Interviewer: A tryptophan on a helix, with a leucine and a proline in a nearby loop, marks this site on the actinomycete UPF0311 protein E5671_04385. Our binder is an 81-residue minibinder.

The target sequence is: MPTTTAPATPPCPALTYAFEIRAELSPSLHIGHGDGEVTEFTPITGGSVDGPLLRGKVLAGGGDWSSTRGDICQLDARYLLQADDGAVIDIVNRGYYHPDPESPDQYDDGIQVTQAGHYYRTSPVFRTDAPAHRWLAETVFVGLARPDGEDTVVIRMYALR

The starting binder is: SLNTAEDREIAELAEELIKKGGVNDAVKALVQGVISGKYSIDSVIRVLEDMLENQEKVKKSPEAQELVEFALEILRAERAR

Predicted structure:
């Protein structure tokens, strides 16, 4: 088997697009405002998963416990996915959402990935016992997120290989 | 190499999907076919290997190569179980 892919310099870690989550949201509920921090809960009410390596739906019942200091929002979402084969997959998706005036819209193969003017990135952790999907629980991911209207967040998941 | 009628059927599907929607759509159909039981895991692995070796749109795109290689890694690990 060929071994010629090893680089002569330290490699940049590779990111491989795996799937997209479209999470449907209800309006946020205010939890509190104190110690320089605004806390909210945003229910996740459904949605879809689509991509080359996973397809299914987002189950209702989860949500995002977020905290904002100044204009920096720290996300802490927990919810379930159900793959088309019926397997249930747990996700904890933490990350950051804040203004980033210099950032452009970015596209991957003609599909919008990021929205200009904001930094919106996540680092999810998946758990599942399903044999067909075990690779999710063995892989580091990053999520590139953008809002899509007022009631949807779109998160493209890239596996770090 | 493509060995069976199923291998050739899957390869033809992948070629059509690559022309219409690109490598992502082809990998999606093949992987979902294994998960649903529509295609044998061995046939899909052979077709993905053939794509790496022979499909120009995969060979010319590092991103497409990475996806096909990752799909192979996942399916090979699943087959070994």
């Amino acid at each position: 088997m060929p071994t010629t892919t090893a680089p002569a310099t330290p490699p940049c870690p590779a990111l491989t697009y795996a799937f997209e989550i479209r999470a449907e949201l209800s309006p946020s509920l205010h939890i509190g405002h104190g110690d320089g921090e605004v806390t909210e809960f945003t229910p996740i009410t459904g949605g879809s998963v689509d991509g080359p390596l996973l397809r299914g739906k987002v189950l209702a019942g989860g949500g995002d416990w977020s905290s904002t200091r100044g204009d920096i929002c720290q996300l802490d979402a927990r919810y379930l996915l159900q793959a088309d084969d019926g397997a249930v997959i747990d996700i904890v998706n933490r990350g950051y959402y804040h203004p980033d005036p210099e950032s452009p819209d970015q596209y991957d193969d003609g599909i919008q990935v990021t929205q200009a003017g904001h930094y919106y990135r996540t680092s999810p952790v998946f758990r599942t016992d399903a044999p067909a999907h075990r690779w999710l629980a063995e892989t580091v991911f990053v999520g590139l997120a953008r809002p899509d209207g007022e009631d949807t967040v779109v998160i493209r998941m890239y596996a770090l290989r | 190499s493509l060995n069976t009628a199923e291998d050739r059927e899957i390869a033809e599907l992948a070629e059509e999907l690559i022309k219409k929607g690109g490598v992502n759509d082809a990998v999606k159909a093949l992987v979902q076919g294994v998960i649903s039981g529509k295609y044998s895991i061995d046939s899909v692995i052979r077709v993905l290997e053939d794509m790496l070796e022979n499909q120009e749109k995969v060979k010319k795109s590092p991103e497409a190569q990475e996806l096909v290689e990752f799909a192979l890694e996942i399916l090979r690990a699943e087959r070994a179980r």

Designer: Every structure and outcome we discuss is computed, not measured. The binder meets the site with its helices 2 and 5, and each mutant is compared with the parent, the best design so far.

Interviewer: Binder Q32, in helix 2, rests against target R55. What happens to binding if we go with Q to K at position 32?

Designer: Predicted binding gets much weaker. The lysine puts a positive charge near R55, and repulsion probably outweighs a new contact between binder E66 and target T16.

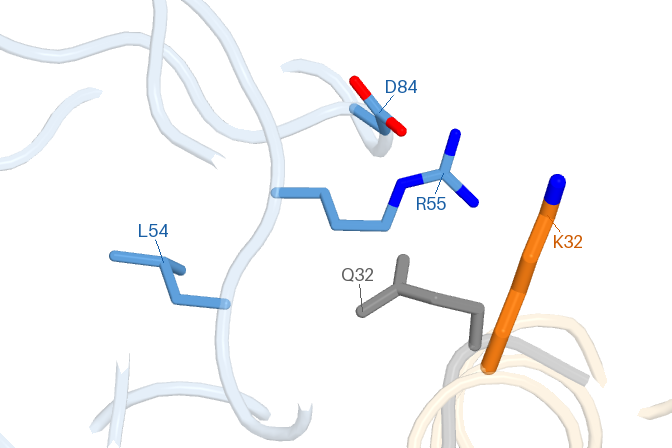
Q to K at position 32 near target L54, R55 and D84, with the old side chain gray, the new one orange and target residues blue. Only one of the repeated predictions is pictured each time, with dashes for its possible hydrogen bonds; some don't hold up in repeat predictions, and the text doesn't count them.

Interviewer: Binder A71, in helix 5, just grazes target L53. If we change A to L at position 71, do we lose affinity?

Designer: Yes, predicted affinity falls sharply, and the binder has no reliable placement. There may be too little room for leucine.

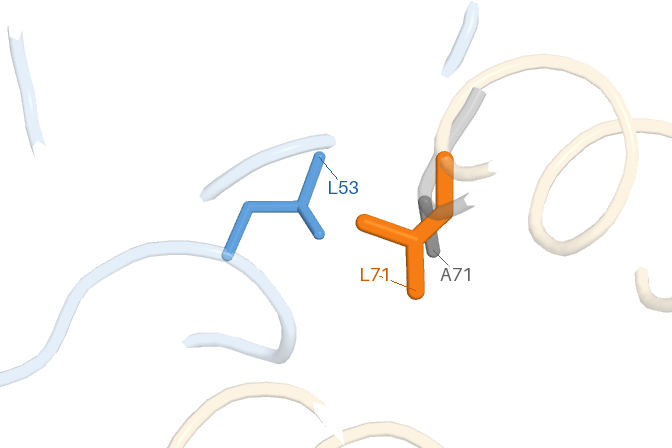
A to L at position 71, beside target L53.

Interviewer: Binder I35 contacts target D85 and A132, while binder F70 nestles among target T16, L53, W135, A159 and R161. True or false: I to S at position 35 with F to K at position 70 would boost affinity.

Designer: False; predicted affinity drops steeply, and the docking becomes uncertain. Both changes replace hydrophobic side chains with polar ones, so either could be responsible.

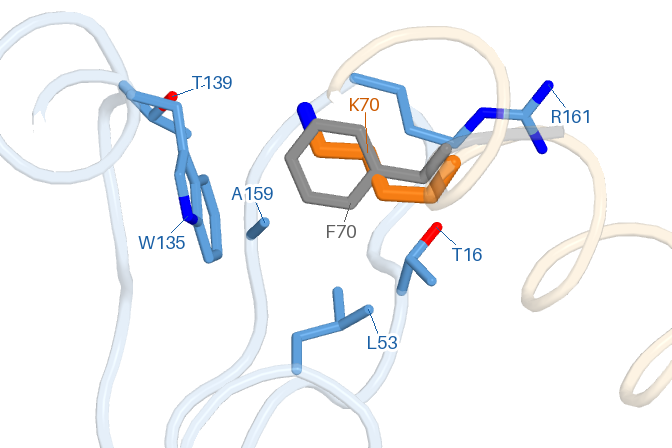
F to K at position 70, among target T16, L53, W135, T139, A159 and R161.

Interviewer: Take that same ring alone. Classify F to D at position 70 as affinity-enhancing, affinity-reducing or neutral.

Designer: Strongly affinity-reducing in the prediction, with no dependable binding arrangement. Although target R161 is close, a short, charged side chain seems a poor substitute for a ring against L53 and W135.

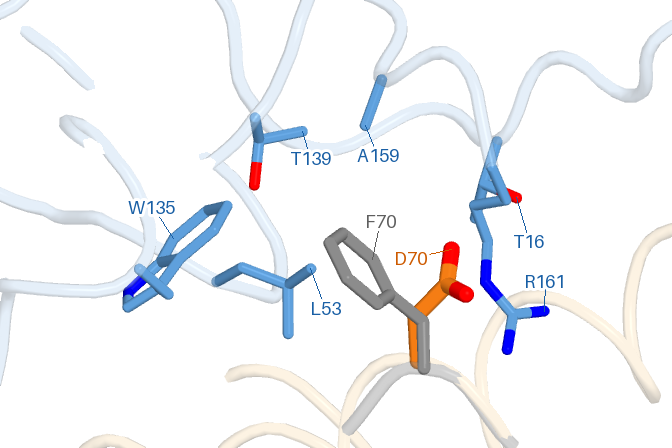
F to D at position 70, laid onto the parent's pose, with target T16, L53, W135, T139, A159 and R161.

Interviewer: Can you help me understand how F to G at position 70, removing that side chain altogether, affects recognition?

Designer: Predicted recognition suffers badly, again without a settled pose. Glycine adds no charge, so losing the ring's packing is the likely common cause, though glycine may also loosen the helix.

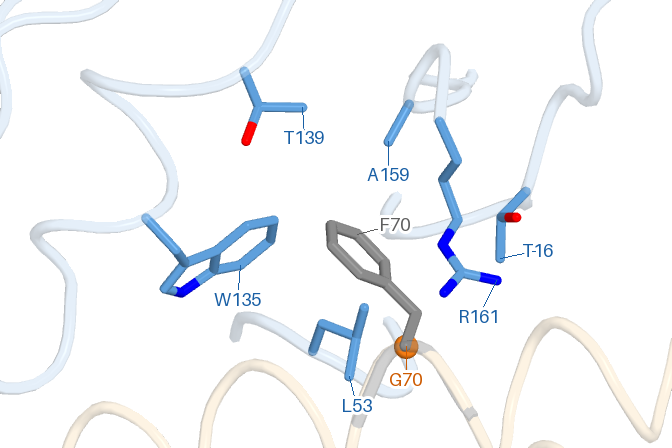
F to G at position 70, laid onto the parent's pose, with target T16, L53, W135, T139, A159 and R161.

Interviewer: Binder E66, in helix 5, has a hydrogen bond to target R161 involving the backbone. Is E to D at position 66 predicted to strengthen or weaken binding?

Designer: Predicted to strengthen it, so this mutant becomes the parent. Aspartate keeps that bond and also nudges against target T16, while binder E78 loses contact with target P131. The shorter acid may fit more snugly.

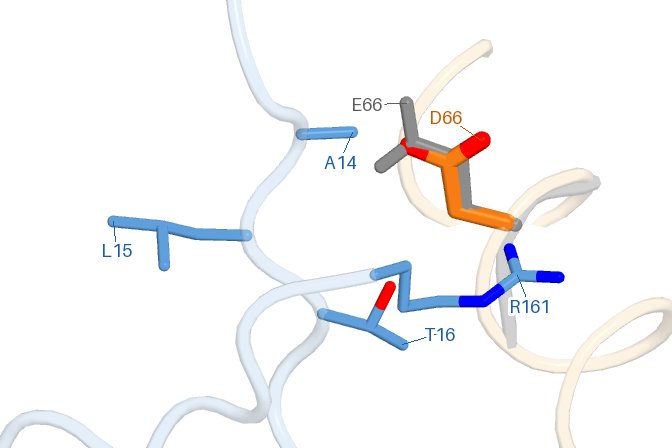
E to D at position 66, near target A14, L15, T16 and R161.

Interviewer: Binder E73 forms a salt bridge with target R161. What happens with E to K at position 73?

Designer: Predicted binding gets weaker. Lysine finds no lasting partner, and binder D66 and I74 slip away from target T16 and L53, respectively. Giving up the charge pair probably explains the loss.

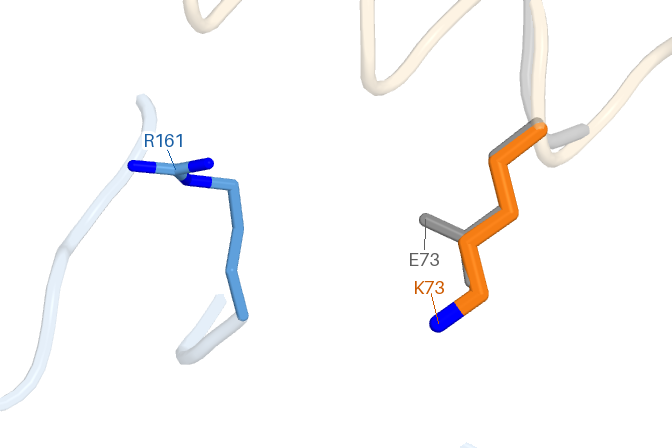
E to K at position 73, beside target R161.

Interviewer: Back to the alanine that brushes target L53. If we change A to W at position 71, do we lose affinity?

Designer: Yes, a great deal in the prediction, which cannot place the binder with confidence. Together with leucine, this suggests a space too tight for bulk.

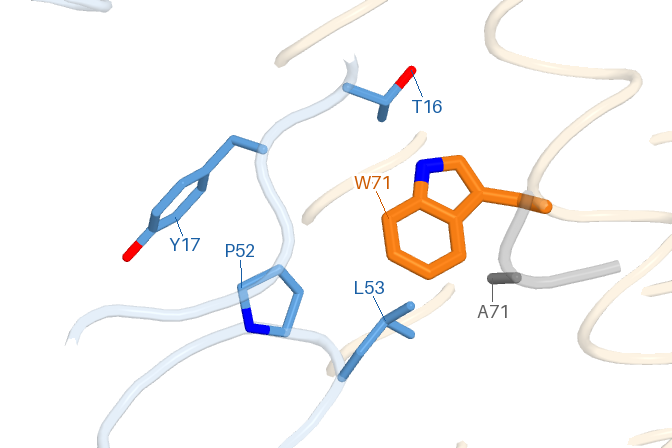
A to W at position 71, near target T16, Y17, P52 and L53.

Interviewer: Binder V31, in helix 2, lightly touches target P52 and L53. True or false: V to A at position 31 would boost affinity.

Designer: False; computed affinity goes far down. Alanine only skims P52, and binder I74 also leaves L53. Such light contacts hardly explain so large a drop; valine may help support the packing between the binder's helices.

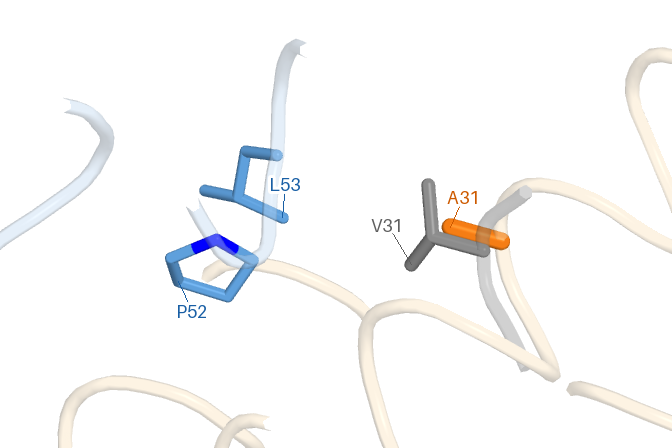
V to A at position 31, beside target P52 and L53.

Interviewer: Binder E16, in helix 1, has no stable target contact. Binder K28, in helix 2, makes a salt bridge with target D50, lies against G51 and P52, and sits near the positive R55. How would you classify E to R at position 16 with K to Q at position 28?

Designer: Affinity-enhancing, as modelled, and both changes pass into the new parent. R16 makes no steady contact either. Q28 keeps the packing and hydrogen-bonds to D50, R55 and the backbone of G51. Binder N24 and Q32 pick up contacts with target P52 and R55, respectively, while binder I74 loses L53. A neutral amide plausibly suits both charged neighbours, but the two changes cannot be credited separately.

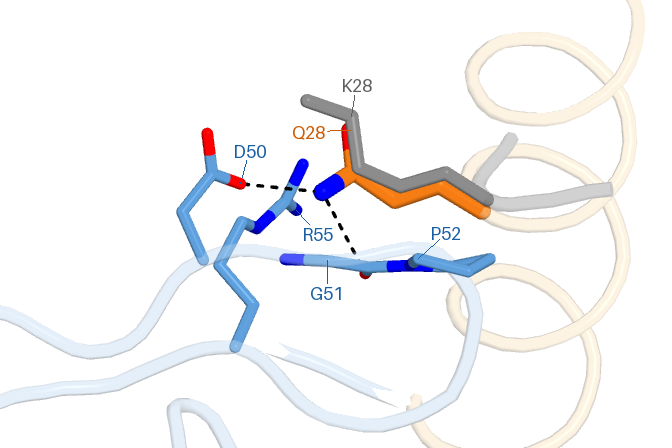
K to Q at position 28, with target D50, G51, P52 and R55.

Interviewer: Binder V27 leans on target P52, next to Q28 and its hydrogen bonds. How do V to L at position 27 and Q to W at position 28 affect recognition?

Designer: Predicted recognition suffers. L27 only brushes P52. W28 lies against target P52, R55 and D84 and bonds to P52 backbone to backbone, but glutamine's hydrogen bonds are gone. Binder D25 gains a salt bridge to R55, Q32 loses its contact there, and binder E63 nears the like-charged target D108. The lost bonds may matter, though either change could contribute.

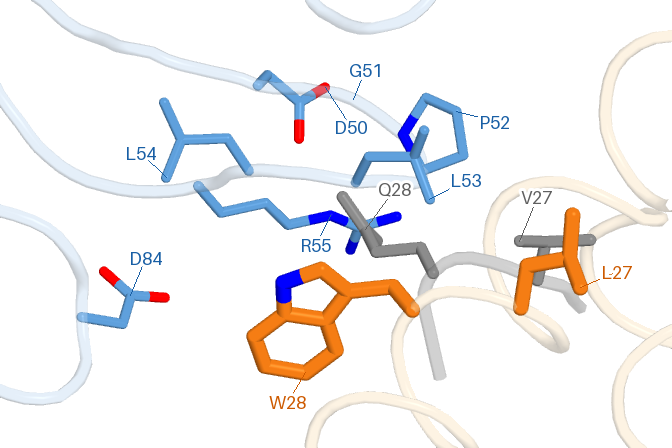
Q to W at position 28 and V to L at position 27, with target D50, G51, P52, L53, L54, R55 and D84.

Interviewer: Binder G21, in helix 1, makes no lasting contact with the target. Is G to K at position 21 predicted to strengthen or weaken binding?

Designer: Neither; predicted binding stays about the same, and the parent keeps glycine. Lysine doesn't engage the target either, which probably explains the indifference.

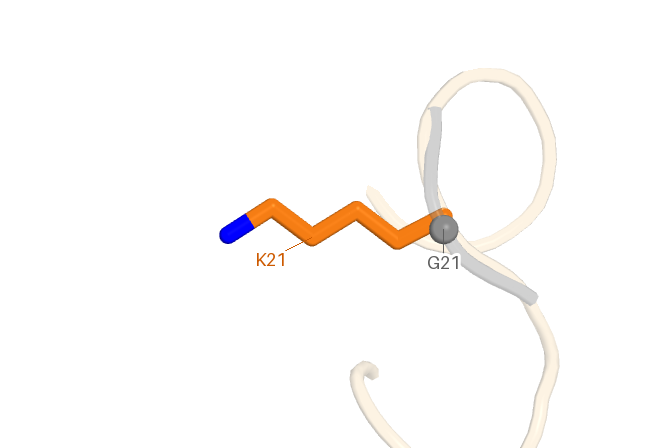
G to K at position 21, with no target residue close enough to draw.

Interviewer: Binder Q28 bonds to target D50, G51 and R55, and binder I74 sits against target W135. What happens with Q to N at position 28 plus I to A at position 74?

Designer: Predicted binding gets far weaker, and no trustworthy pose emerges. Asparagine may be too short for those bonds, and alanine may leave W135 poorly covered. This mutant cannot tell them apart.

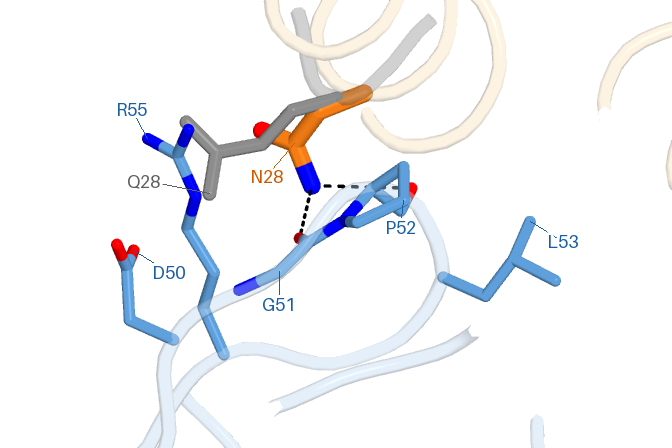
Q to N at position 28, near target D50, G51, P52, L53 and R55.

Interviewer: If we change only that hydrogen-bonding glutamine, Q to M at position 28, do we lose affinity?

Designer: Yes, predicted affinity falls heavily. Methionine lies against target G51, P52 and R55 but makes none of the hydrogen bonds. Since it is similar in size, the amide's polarity appears to be what counts.

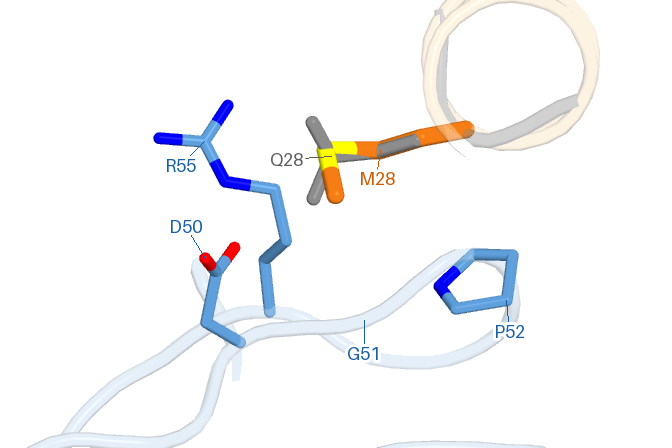
Q to M at position 28, with target D50, G51, P52 and R55.

Interviewer: Binder E78, in helix 5, has no steady target contact in this parent. True or false: E to K at position 78 would boost affinity.

Designer: False; predicted affinity stays about level, so the parent stands. Lysine grazes target A132, and binder I74 regains L53. This position seems peripheral enough to accept either charge.

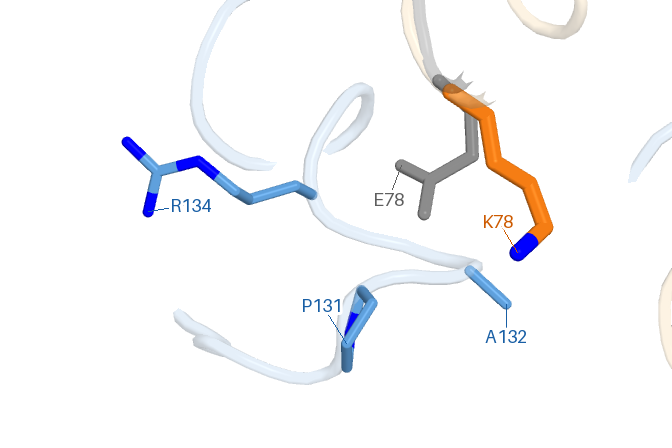
E to K at position 78, near target P131, A132 and R134.

Interviewer: Which design comes out best overall?

Designer: The one carrying E to R at position 16, K to Q at position 28 and E to D at position 66. It has a confidently modelled interface and is predicted to bind far better than the start.

Its sequence is: SLNTAEDREIAELAERLIKKGGVNDAVQALVQGVISGKYSIDSVIRVLEDMLENQEKVKKSPEAQDLVEFALEILRAERAR

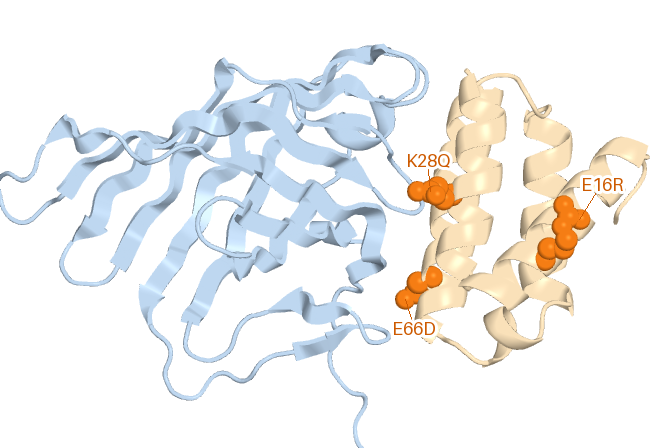
The final complex, with the target pale blue, the binder pale orange and side chains that differ from the start as orange spheres.

Interviewer: So what does this target want from a binder?

Designer: The predictions favor a hydrophobic centre with matched polar edges. On binder helix 5, that means phenylalanine at 70 against target L53 and W135, a small residue at 71, and aspartate at 66 and glutamate at 73 toward target R161. On helix 2, they favor valine at 31 and glutamine at 28, linking target D50, G51 and R55.

Binder V27, I35, L67 and I74 add hydrophobic contacts, and binder R81 pairs with target E138, although none is tested alone. The predictions argue against removing the ring at 70, adding bulk at 71, shrinking 31, making 28 hydrophobic, or placing lysine at 32 or 73, where it faces the target's arginines.